The target was an Hpt domain-containing protein from Aquirhabdus, or possibly one domain of it, and the binder was an antibody Fv.

Target sequence: MSISNNAQINELQSLLGKDGFQGFLSSYLNDSQSYMKTIQSAYEQNDNALGLTAVHSLKGEIANIGATELGTLCQKLEIEFKAGQLKNSDVIIQAIQDELQKVNSSLRELL

Starting binder: VH: QVQLQQSGPELVRPGASVKMSCKASGYTISSYEMHWVKQRPGQALEWIGMINEVFGFITLNQKFRGKATLNVDKSSNTAYMQLSSLTSEDSAVYYCARGLLGLIYWGQGTTLTVSS VL: DIQMTQSPASLSASVGETVTITCRASENIRNKLTWYQQKQGKSPQLLVYNANNRAEGVPSRFSGSGSGTQFSLKINSLQPEDFGGYFCQHGVNSPITFGGGTKLEVK

Folding the sequences together gives this model.
Amino acid sequence: MSISNNAQINELQSLLGKDGFQGFLSSYLNDSQSYMKTIQSAYEQNDNALGLTAVHSLKGEIANIGATELGTLCQKLEIEFKAGQLKNSDVIIQAIQDELQKVNSSLRELL
Amino acid sequence: QVQLQQSGPELVRPGASVKMSCKASGYTISSYEMHWVKQRPGQALEWIGMINEVFGFITLNQKFRGKATLNVDKSSNTAYMQLSSLTSEDSAVYYCARGLLGLIYWGQGTTLTVSS
Amino acid sequence: DIQMTQSPASLSASVGETVTITCRASENIRNKLTWYQQKQGKSPQLLVYNANNRAEGVPSRFSGSGSGTQFSLKINSLQPEDFGGYFCQHGVNSPITFGGGTKLEVK
């Protein structure tokens, strides 16, 4: 089952109706990209507090759409920012970016 | 239809512990976040924390660290919250609520009275 | 932690009047504000999410607005069933915090 037709997405469509779901999806697509940019900037600036806040917020958005693999990746990155030990963060950030692009491309087709 | 059925009222003494339940029907409890919220009369609602088995983590409000413990039993489709070292400040109605776009489905609440 | 300041704490109005309840966030929360209605002795019910989107089944006389740090819930042409409690919630990060609530009472 694709991300665009999973249980979370179907429940959101039912809960919000057509216009409400369009509004939610537009907000999600914009905000998830903004958090992703903040995560990259926080990593580049070695700002663990900013990175932690941004990845935590991105996890919240992802939970609403049921993107389990993306959520798992965000959890791994959150642990690294929290510990201040960014040993694998560049690889994890790239994986998040790649998966987010796939997820968001699928969801954009619902606009 | 999604329903959250909470355990009945509790009357306990200071210093004791209590464990409350929140049984879900109409969905698989481990597939969504389960949140817990405290409401005292005349005060703002307080978020206690949430458990998310999909991502494998628990997040607690710092105020409730050491006070609240959250668990889910997948076999009974039931969430649990334990409150320890009870004081009169813990007397409140406690809600479970399932997350999706905020807290959409709420249980009916469990009233806890801590009698000195 | 993000602080939510809600006003007024209580409000008296008559059926047919229009009322507005406000929430202020201590920092920018974008549009991540949720409004709930709570009748006395009952669990909260979702009204508005992401500042201005009504949940399915919520009457159009309810409208939310705002972004950043200032948010409002407007109820046009009050009906008898609209009296009760209202509160806001931010959904940006943990901990989730709530406004102090507004008790809407019939005049």
């Amino acid at each position: 089952m694709s991300i665009s037709n999973n249980a979370q997405i179907n429940e959101l469509q039912s809960l919000l109706g057509k216009d409400g779901f369009q509004g939610f999806l537009s907000s999600y697509l914009n905000d998830s990209q903004s958090y992703m940019k903040t995560i990259q900037s926080a990593y580049e600036q070695n700002d663990n507090a900013l990175g932690l806040t941004a990845v935590h917020s991105l996890k919240g958005e992802i939970a609403n759409i049921g993107a389990t693999e993306l959520g798992t990746l965000c959890q791994k990155l959150e642990i690294e920012f929290k510990a201040g030990q960014l040993k694998n963060s560049d690889v994890i950030i790239q994986a998040i970016q790649d998966e987010l692009q796939k997820v968001n491309s699928s969801l954009r087709e619902l606009l | 239809q999604v329903q959250l059925q909470q355990s009945g009222p509790e009357l306990v003494r200071p210093g004791a512990s209590v464990k409350m339940s929140c049984k879900a029907s109409g969905y698989t409890i481990s597939s969504y976040e389960m949140h817990w919220v405290k409401q005292r009369p005349g005060q703002a609602l307080e978020w206690i924390g949430m458990i998310n088995e999909v991502f494998g983590f628990i997040t607690l409000n710092q105020k409730f660290r050491g006070k609240a413990t959250l668990n889910v039993d997948k076999s009974s489709n039931t969430a649990y919250m334990q409150l320890s070292s009870l004081t009169s400040e813990d007397s409140a109605v406690y809600y479970c609520a399932r997350g999706l776009l905020g807290l959409i489905y709420w249980g009916q609440g469990t009233t806890l009275t801590v009698s000195s | 932690d993000i602080q939510m300041t809600q006003s007024p704490a209580s409000l008296s109005a008559s059926v047919g009047e229009t009322v507005t309840i406000t929430c202020r966030a201590s920092e920018n929360i974008r549009n991540k504000l949720t409004w709930y209605q709570q009748k006395q002795g009952k669990s909260p019910q979702l009204l508005v999410y992401n500042a201005n989107n009504r949940a399915e089944g919520v009457p159009s006389r309810f409208s939310g607005s705002g972004s950043g740090t200032q948010f409002s819930l407007k109820i046009n042409s009050l009906q008898p069933e609209d009296f009760g409690g209202y509160f806001c919630q931010h959904g940006v990060n943990s901990p989730i915090t709530f406004g102090g609530g507004t008790k809407l009472e019939v005049k």

Residues are numbered sequentially along each chain, without an antibody numbering scheme. Binder residues are marked HC (heavy chain) or LC (light chain), and unmarked residues belong to the target.

The site was almost entirely helical. In the starting design, CDR-H3 lay against a hydrophobic patch formed by L12, L15, L16 and F24, with polar Q8, E11 and N64 alongside. CDR-H2 reached T68, G71 and Q75, while CDR-L1 faced S27, D31 and E61. All structures here were computed, and each effect came from comparing predicted interfaces, with nothing measured.

## Variant 1: HC V54S + LC I96W

HC V54, in CDR-H2, rested against T68, while LC I96, in CDR-L3, had no consistent contact. The predicted outcome for engagement of the target was an improvement, and the pair became the running best.

The serine only grazed T68, the tryptophan only grazed H56, and LC S94 lost its backbone hydrogen bond to H56. These contacts did not explain the gain, and neither change could be credited alone.

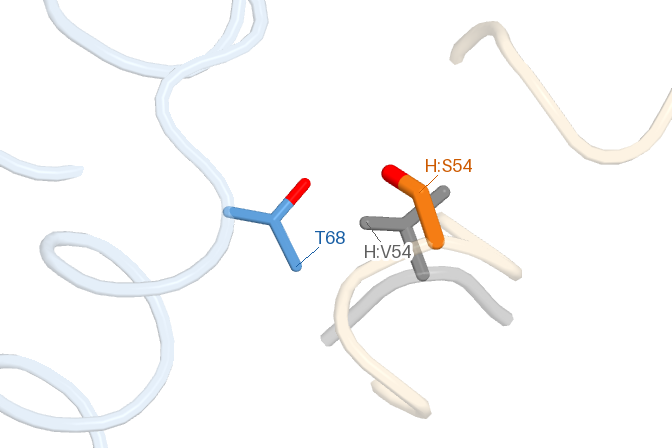
HC V54S beside target T68, with the old side chain in gray, the new one in orange and the target in blue. These views use one predicted model apiece and draw its polar contacts as dashes; the discussion ignores those that don't recur across predictions.

## Variant 2: HC L101Y

HC L101, in CDR-H3, lay against L12, L16 and F24. The predicted effect on affinity was strongly detrimental, and the change was dropped.

The tyrosine kept only F24 of those partners. With the surrounding residues as they were, a rigid ring may have fitted the patch less well than a branched leucine.

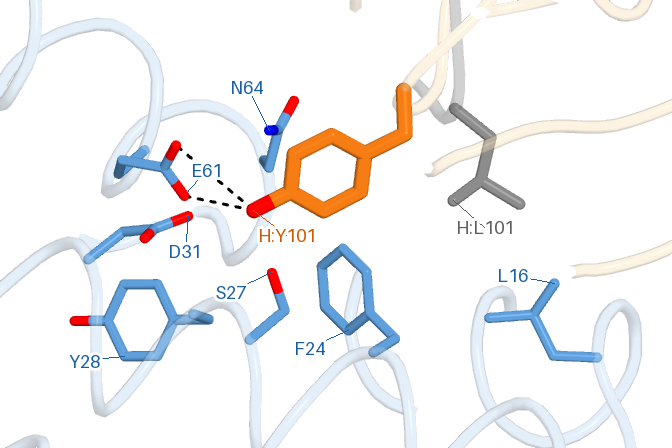
HC L101Y among target residues including L16, F24, Y28 and N64.

## Variant 3: LC K32P + LC N93S + LC S94A

LC K32, in CDR-L1, formed salt bridges with D31 and E61. In CDR-L3, LC N93 leaned on H56 and LC S94 brushed it. Against the running best, predicted binding was judged worse, so the set was discarded.

Proline and alanine made no lasting contact, the new serine hardly reached H56, and LC R30 lost a hydrogen bond to S34. Removing a positive charge beside two acidic residues was a plausible cost, though it was not isolated.

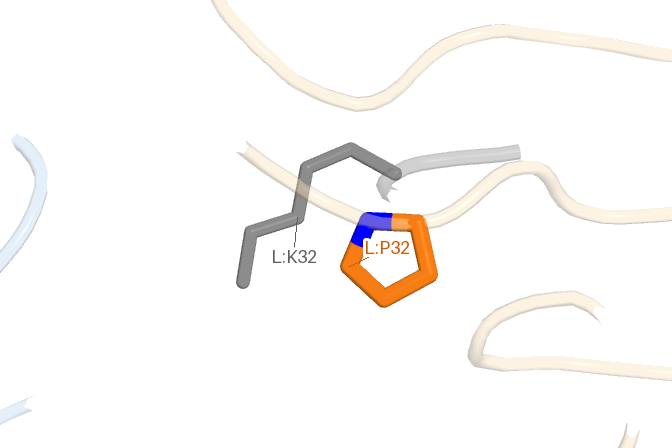
LC K32P, with the old binder laid onto the new pose and no target residue close enough to draw.

## Variant 4: HC F57M + HC L101Y + LC V92F

HC F57, in CDR-H2, touched K59 and Q75, HC L101 covered the hydrophobic patch, and the backbone of LC V92, in CDR-L3, hydrogen-bonded to S57. With these changes in place, the binder was expected to bind far worse, and none was kept.

The complex could not be placed with confidence, so no new contacts could be read. HC L101Y had already been costly alone on this background, leaving the other changes unresolved.

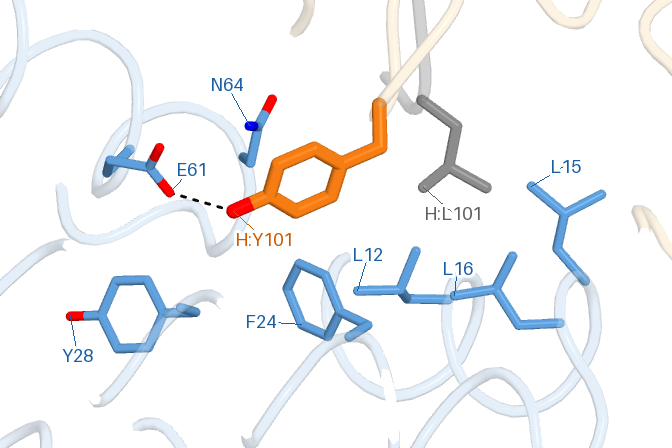
HC L101Y near target L12, L15, L16, F24 and N64.

## Variant 5: LC S94Q

LC S94 made only glancing contact with H56. The change left the binder about equally potent in the prediction, and the running best stood.

The longer glutamine lay against H56 and hydrogen-bonded to it. A new hydrogen bond need not help, perhaps because it merely replaces bonds to water.

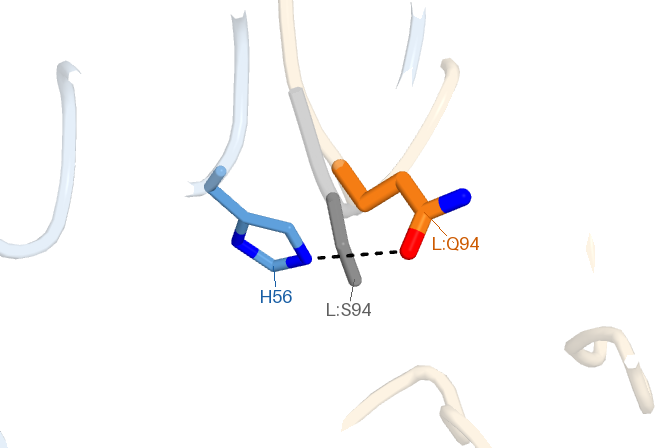
LC S94Q beside target H56.

## Variant 6: HC N52H

HC N52, in CDR-H2, scarcely touched A63. For this change the computed binding verdict was favorable, and it joined the running best.

Histidine was also only in light contact with A63, but packing appeared elsewhere: HC E33 against A63, LC K32 against D31 and LC N93 against T53. The benefit was therefore probably indirect, with the ring perhaps adjusting how the loops sat.

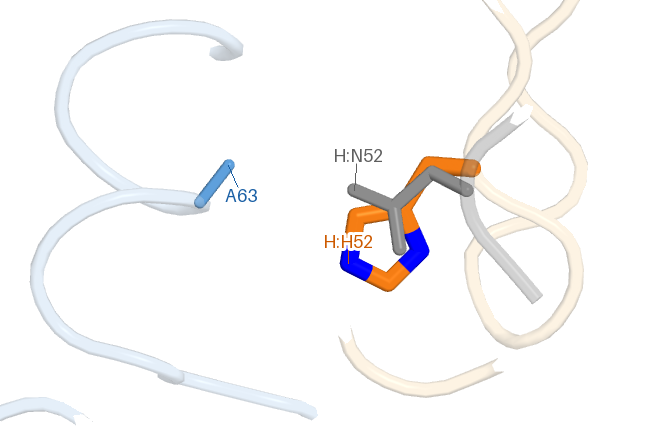
HC N52H beside target A63.

## Variant 7: HC F55S + HC L100V

HC F55, in CDR-H2, covered I62, A63, T68 and G71. HC L100, in CDR-H3, sat among Q8, E11, L12 and N64. The predicted outcome was a large loss, and both changes were rejected.

No reliable binding arrangement emerged. Two well-packed hydrophobic side chains had shrunk at once, probably removing support in two places.

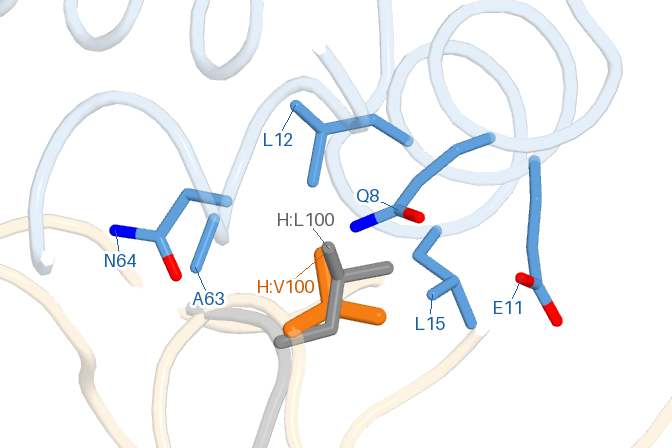
HC L100V among target Q8, E11, L12, L15, A63 and N64.

## Variant 8: HC S31D + HC G102L + HC I104A

The backbone of HC S31, in CDR-H1, hydrogen-bonded to Q8. In CDR-H3, HC G102 had no regular partner and HC I104 rested on L15. The expected effect on affinity was detrimental, so the running best was retained.

Aspartate preserved the backbone bond, and leucine reached L15 as alanine withdrew from it. HC L101 gained packing on N64 and LC Y49 bonded to the L16 backbone, but the hydrogen bonds from HC Y32 to E11 and LC R30 to S34 disappeared, as did LC K32's packing on D31. Those losses may have outweighed the gains.

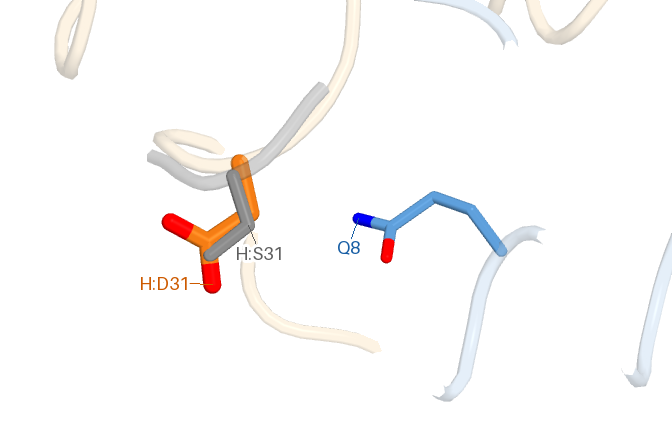
HC S31D beside target Q8.

## Variant 9: HC Y32F

HC Y32, in CDR-H1, lay against Q8 and hydrogen-bonded to E11. Predicted binding was judged far worse than that of the running best, and tyrosine stayed.

Phenylalanine contacted A7, Q8 and E11 but had no hydroxyl to offer the carboxylate. Despite new contacts with L15 and Y35 elsewhere, HC E33 left A63, HC L100 left Q8, and HC L101 lost its backbone bond to N64. The hydroxyl may thus have helped position the neighboring loop as well.

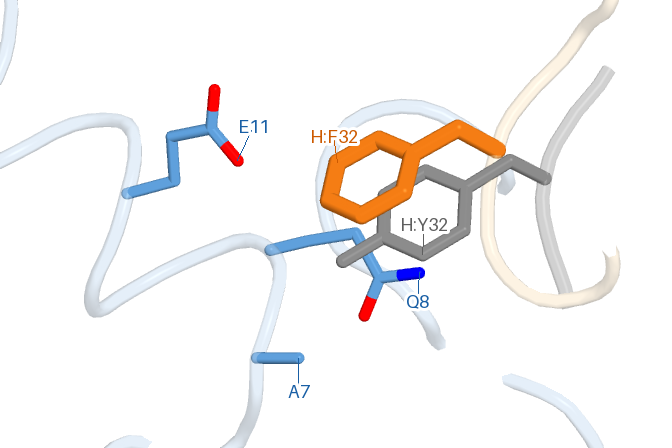
HC Y32F beside target A7, Q8 and E11.

## Variant 10: HC Y32L + LC N53Y + LC S94K

HC Y32 engaged Q8 and E11, LC N53 in CDR-L2 skimmed G20, and LC S94 skimmed H56. With this trio in place, modelled binding was much weaker, and it was set aside.

Leucine kept only Q8, the new tyrosine settled against G23, and lysine hardly met H56. Packing on E11, D31 and T53 was lost elsewhere. The result fitted a need for tyrosine at HC 32, without isolating it.

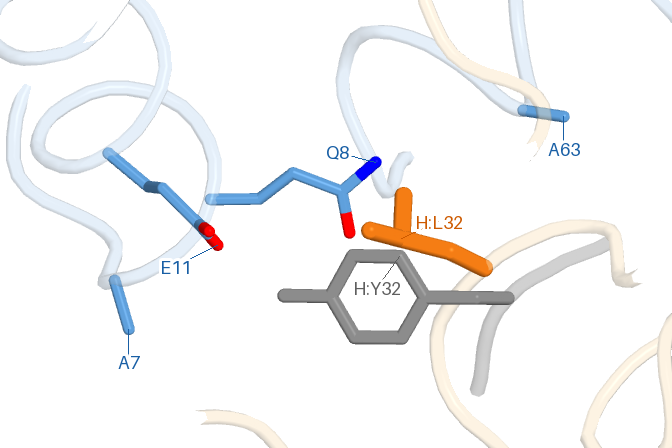
HC Y32L near target A7, Q8, E11 and A63.

## Variant 11: HC E33A + HC I104F

HC E33, in CDR-H1, rested against A63, and HC I104 against L15. The pair was predicted to render the binder far less potent and was not carried forward.

The model found no convincing placement. Alanine may have left a gap, or phenylalanine may have crowded L15, but the two could not be separated.

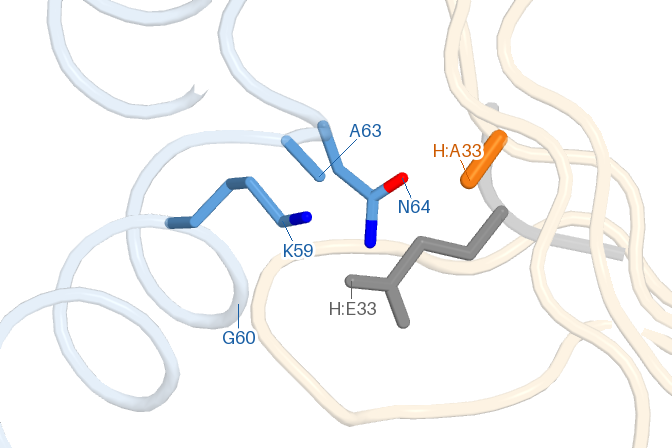
HC E33A near target K59, G60, A63 and N64.

## Variant 12: HC G56D + HC L101Y + HC G102L

HC G56, in CDR-H2, hydrogen-bonded to Q75 through its backbone. HC L101 touched L12, L16 and F24, with a backbone bond to N64, while HC G102 had no stable contact. The predicted binding verdict was favorable, and all three entered the running best.

Aspartate both lay against Q75 and hydrogen-bonded to it, a natural pairing of carboxylate and amide. Tyrosine kept L16, F24 and the N64 bond, while leucine grazed L16. LC R30 lost its bond to S34, and LC K32 lost its E61 salt bridge and packing on D31.

HC L101Y had been predicted to do harm alone, so context evidently mattered. The accompanying changes, or the histidine now at HC 52, may have accommodated the ring or offset its cost.

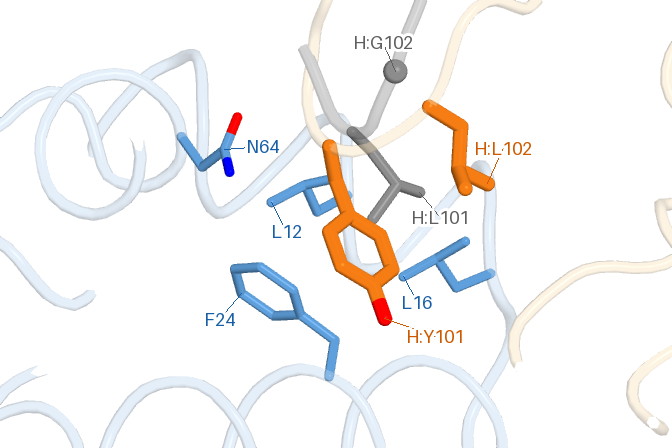
HC L101Y + HC G102L near target L12, L16, F24 and N64.

## Variant 13: HC L100T

HC L100 was nestled among Q8, E11, L12 and N64. The computed outcome for engagement was a large loss, so leucine remained.

No trustworthy arrangement was found. Threonine, like the earlier valine, is shorter and branches near the backbone, and it probably could not fill the same space.

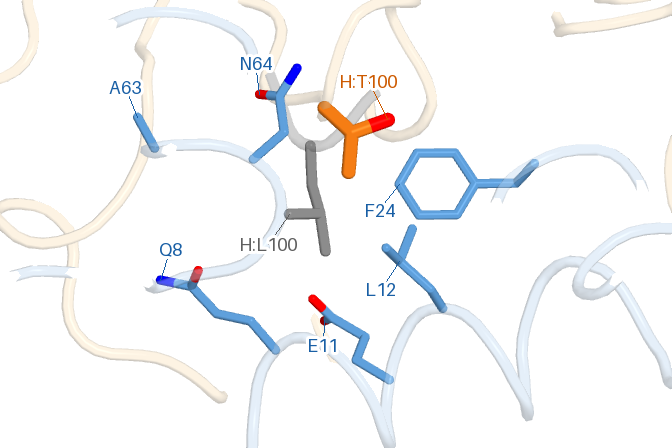
HC L100T among target Q8, E11, L12, F24, A63 and N64.

## Variant 14: HC H52R + HC L100W + LC R30K

HC H52 lightly touched A63, HC L100 occupied its niche beside L12, and LC R30, in CDR-L1, formed a salt bridge with D31. The predicted effect on affinity was severely detrimental, and the set was dropped.

The binder's position was again uncertain. Tryptophan may have been too bulky, suggesting that HC 100 needed a particular shape, although the other changes could have contributed.

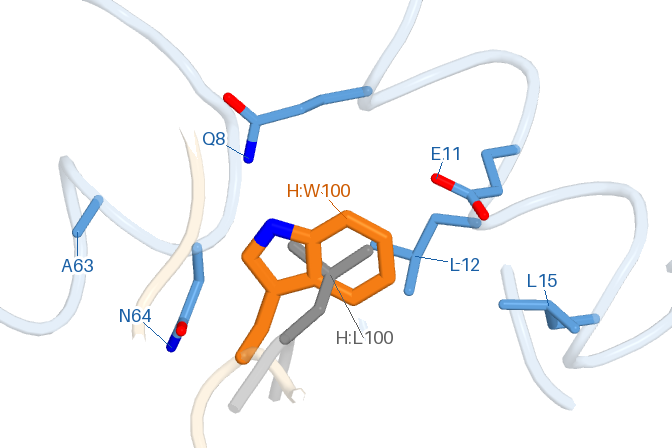
HC L100W among target Q8, E11, L12, L15, A63 and N64.

## Variant 15: HC S31T + HC F55L + HC Y101W

HC S31 bonded to Q8 through its backbone, HC F55 spanned I62, A63, T68 and G71, and HC Y101 lay on L16 and F24. Modelled binding was judged far worse, leaving the running best unchanged.

Threonine and tryptophan preserved the earlier contacts, and tryptophan added packing on N64. Leucine, however, reached only A63, and HC D56 no longer packed against Q75. Weakened CDR-H2 packing was the likeliest cause, as a flat ring suits the surface left open by small residues such as alanine and glycine.

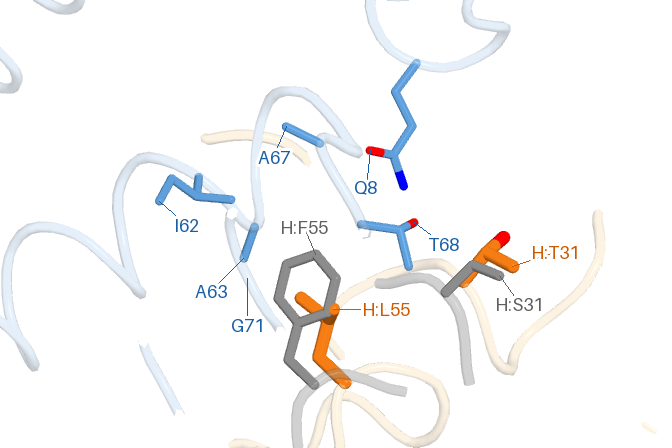
HC F55L + HC S31T near target Q8, I62, A63, A67, T68 and G71.

## Variant 16: HC F55S + HC Y101A

HC F55 covered the surface from I62 to G71, and HC Y101 covered L16 and F24. With both changes in place, the binder was expected to bind far worse, and neither was adopted.

The binder shifted on the target. Serine hydrogen-bonded to T68 and touched E69, while alanine contacted only N64. Contacts elsewhere were reshuffled, and LC K32 regained its E61 salt bridge, but these polar gains apparently could not replace two aromatic rings.

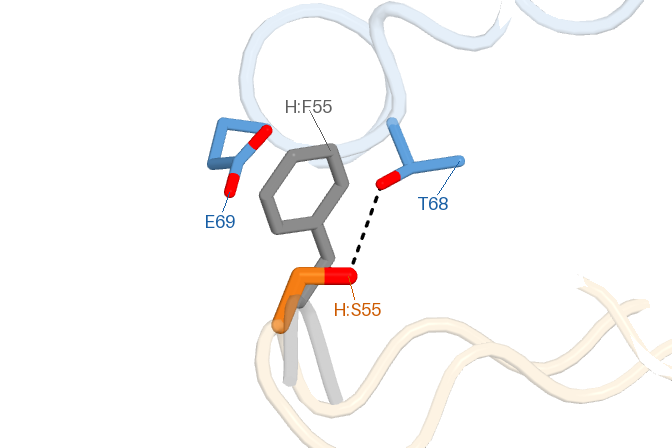
HC F55S near target T68 and E69, with the old binder laid onto the new pose.

## The final design and what the target wants

The overall best was variant 12, which carried HC N52H + HC V54S + HC G56D + HC L101Y + HC G102L + LC I96W. It was predicted to bind far better than the starting design, with a confidently modelled interface.

Final binder: VH: QVQLQQSGPELVRPGASVKMSCKASGYTISSYEMHWVKQRPGQALEWIGMIHESFDFITLNQKFRGKATLNVDKSSNTAYMQLSSLTSEDSAVYYCARGLYLLIYWGQGTTLTVSS VL: DIQMTQSPASLSASVGETVTITCRASENIRNKLTWYQQKQGKSPQLLVYNANNRAEGVPSRFSGSGSGTQFSLKINSLQPEDFGGYFCQHGVNSPWTFGGGTKLEVK

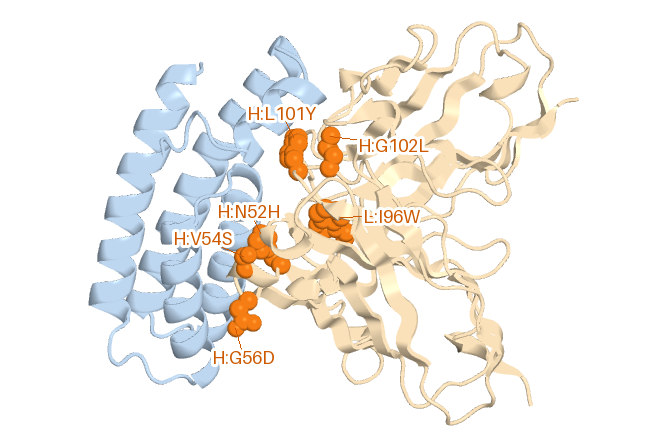
The final complex, with the target in pale blue, the binder in pale orange and side chains that differ from the start as orange spheres.

The predictions favored well-fitted packing in two regions. In CDR-H3, that meant leucine at HC 100 beside L12 and N64, a large side chain at HC 101 over L16 and F24, and isoleucine at HC 104 against L15. Tyrosine at HC 101 succeeded only in combination. In CDR-H2, it meant phenylalanine at HC 55 across I62, A63, T68 and G71, with histidine at HC 52 apparently helping indirectly.

Around these, the favored design paired HC R98 with E11, HC D56 with Q75, and LC R30 and LC K32 with D31, although none of these pairings was tested alone. Tyrosine was strongly preferred at HC 32, even though its hydrogen bond to E11 was absent from the final model.

The predictions argued against replacing HC L100 or HC Y32, shrinking HC F55, and removing the positive charge at LC 32, the last two on evidence from combined changes only. They also gave no reason to chase an extra hydrogen bond to H56 from LC 94.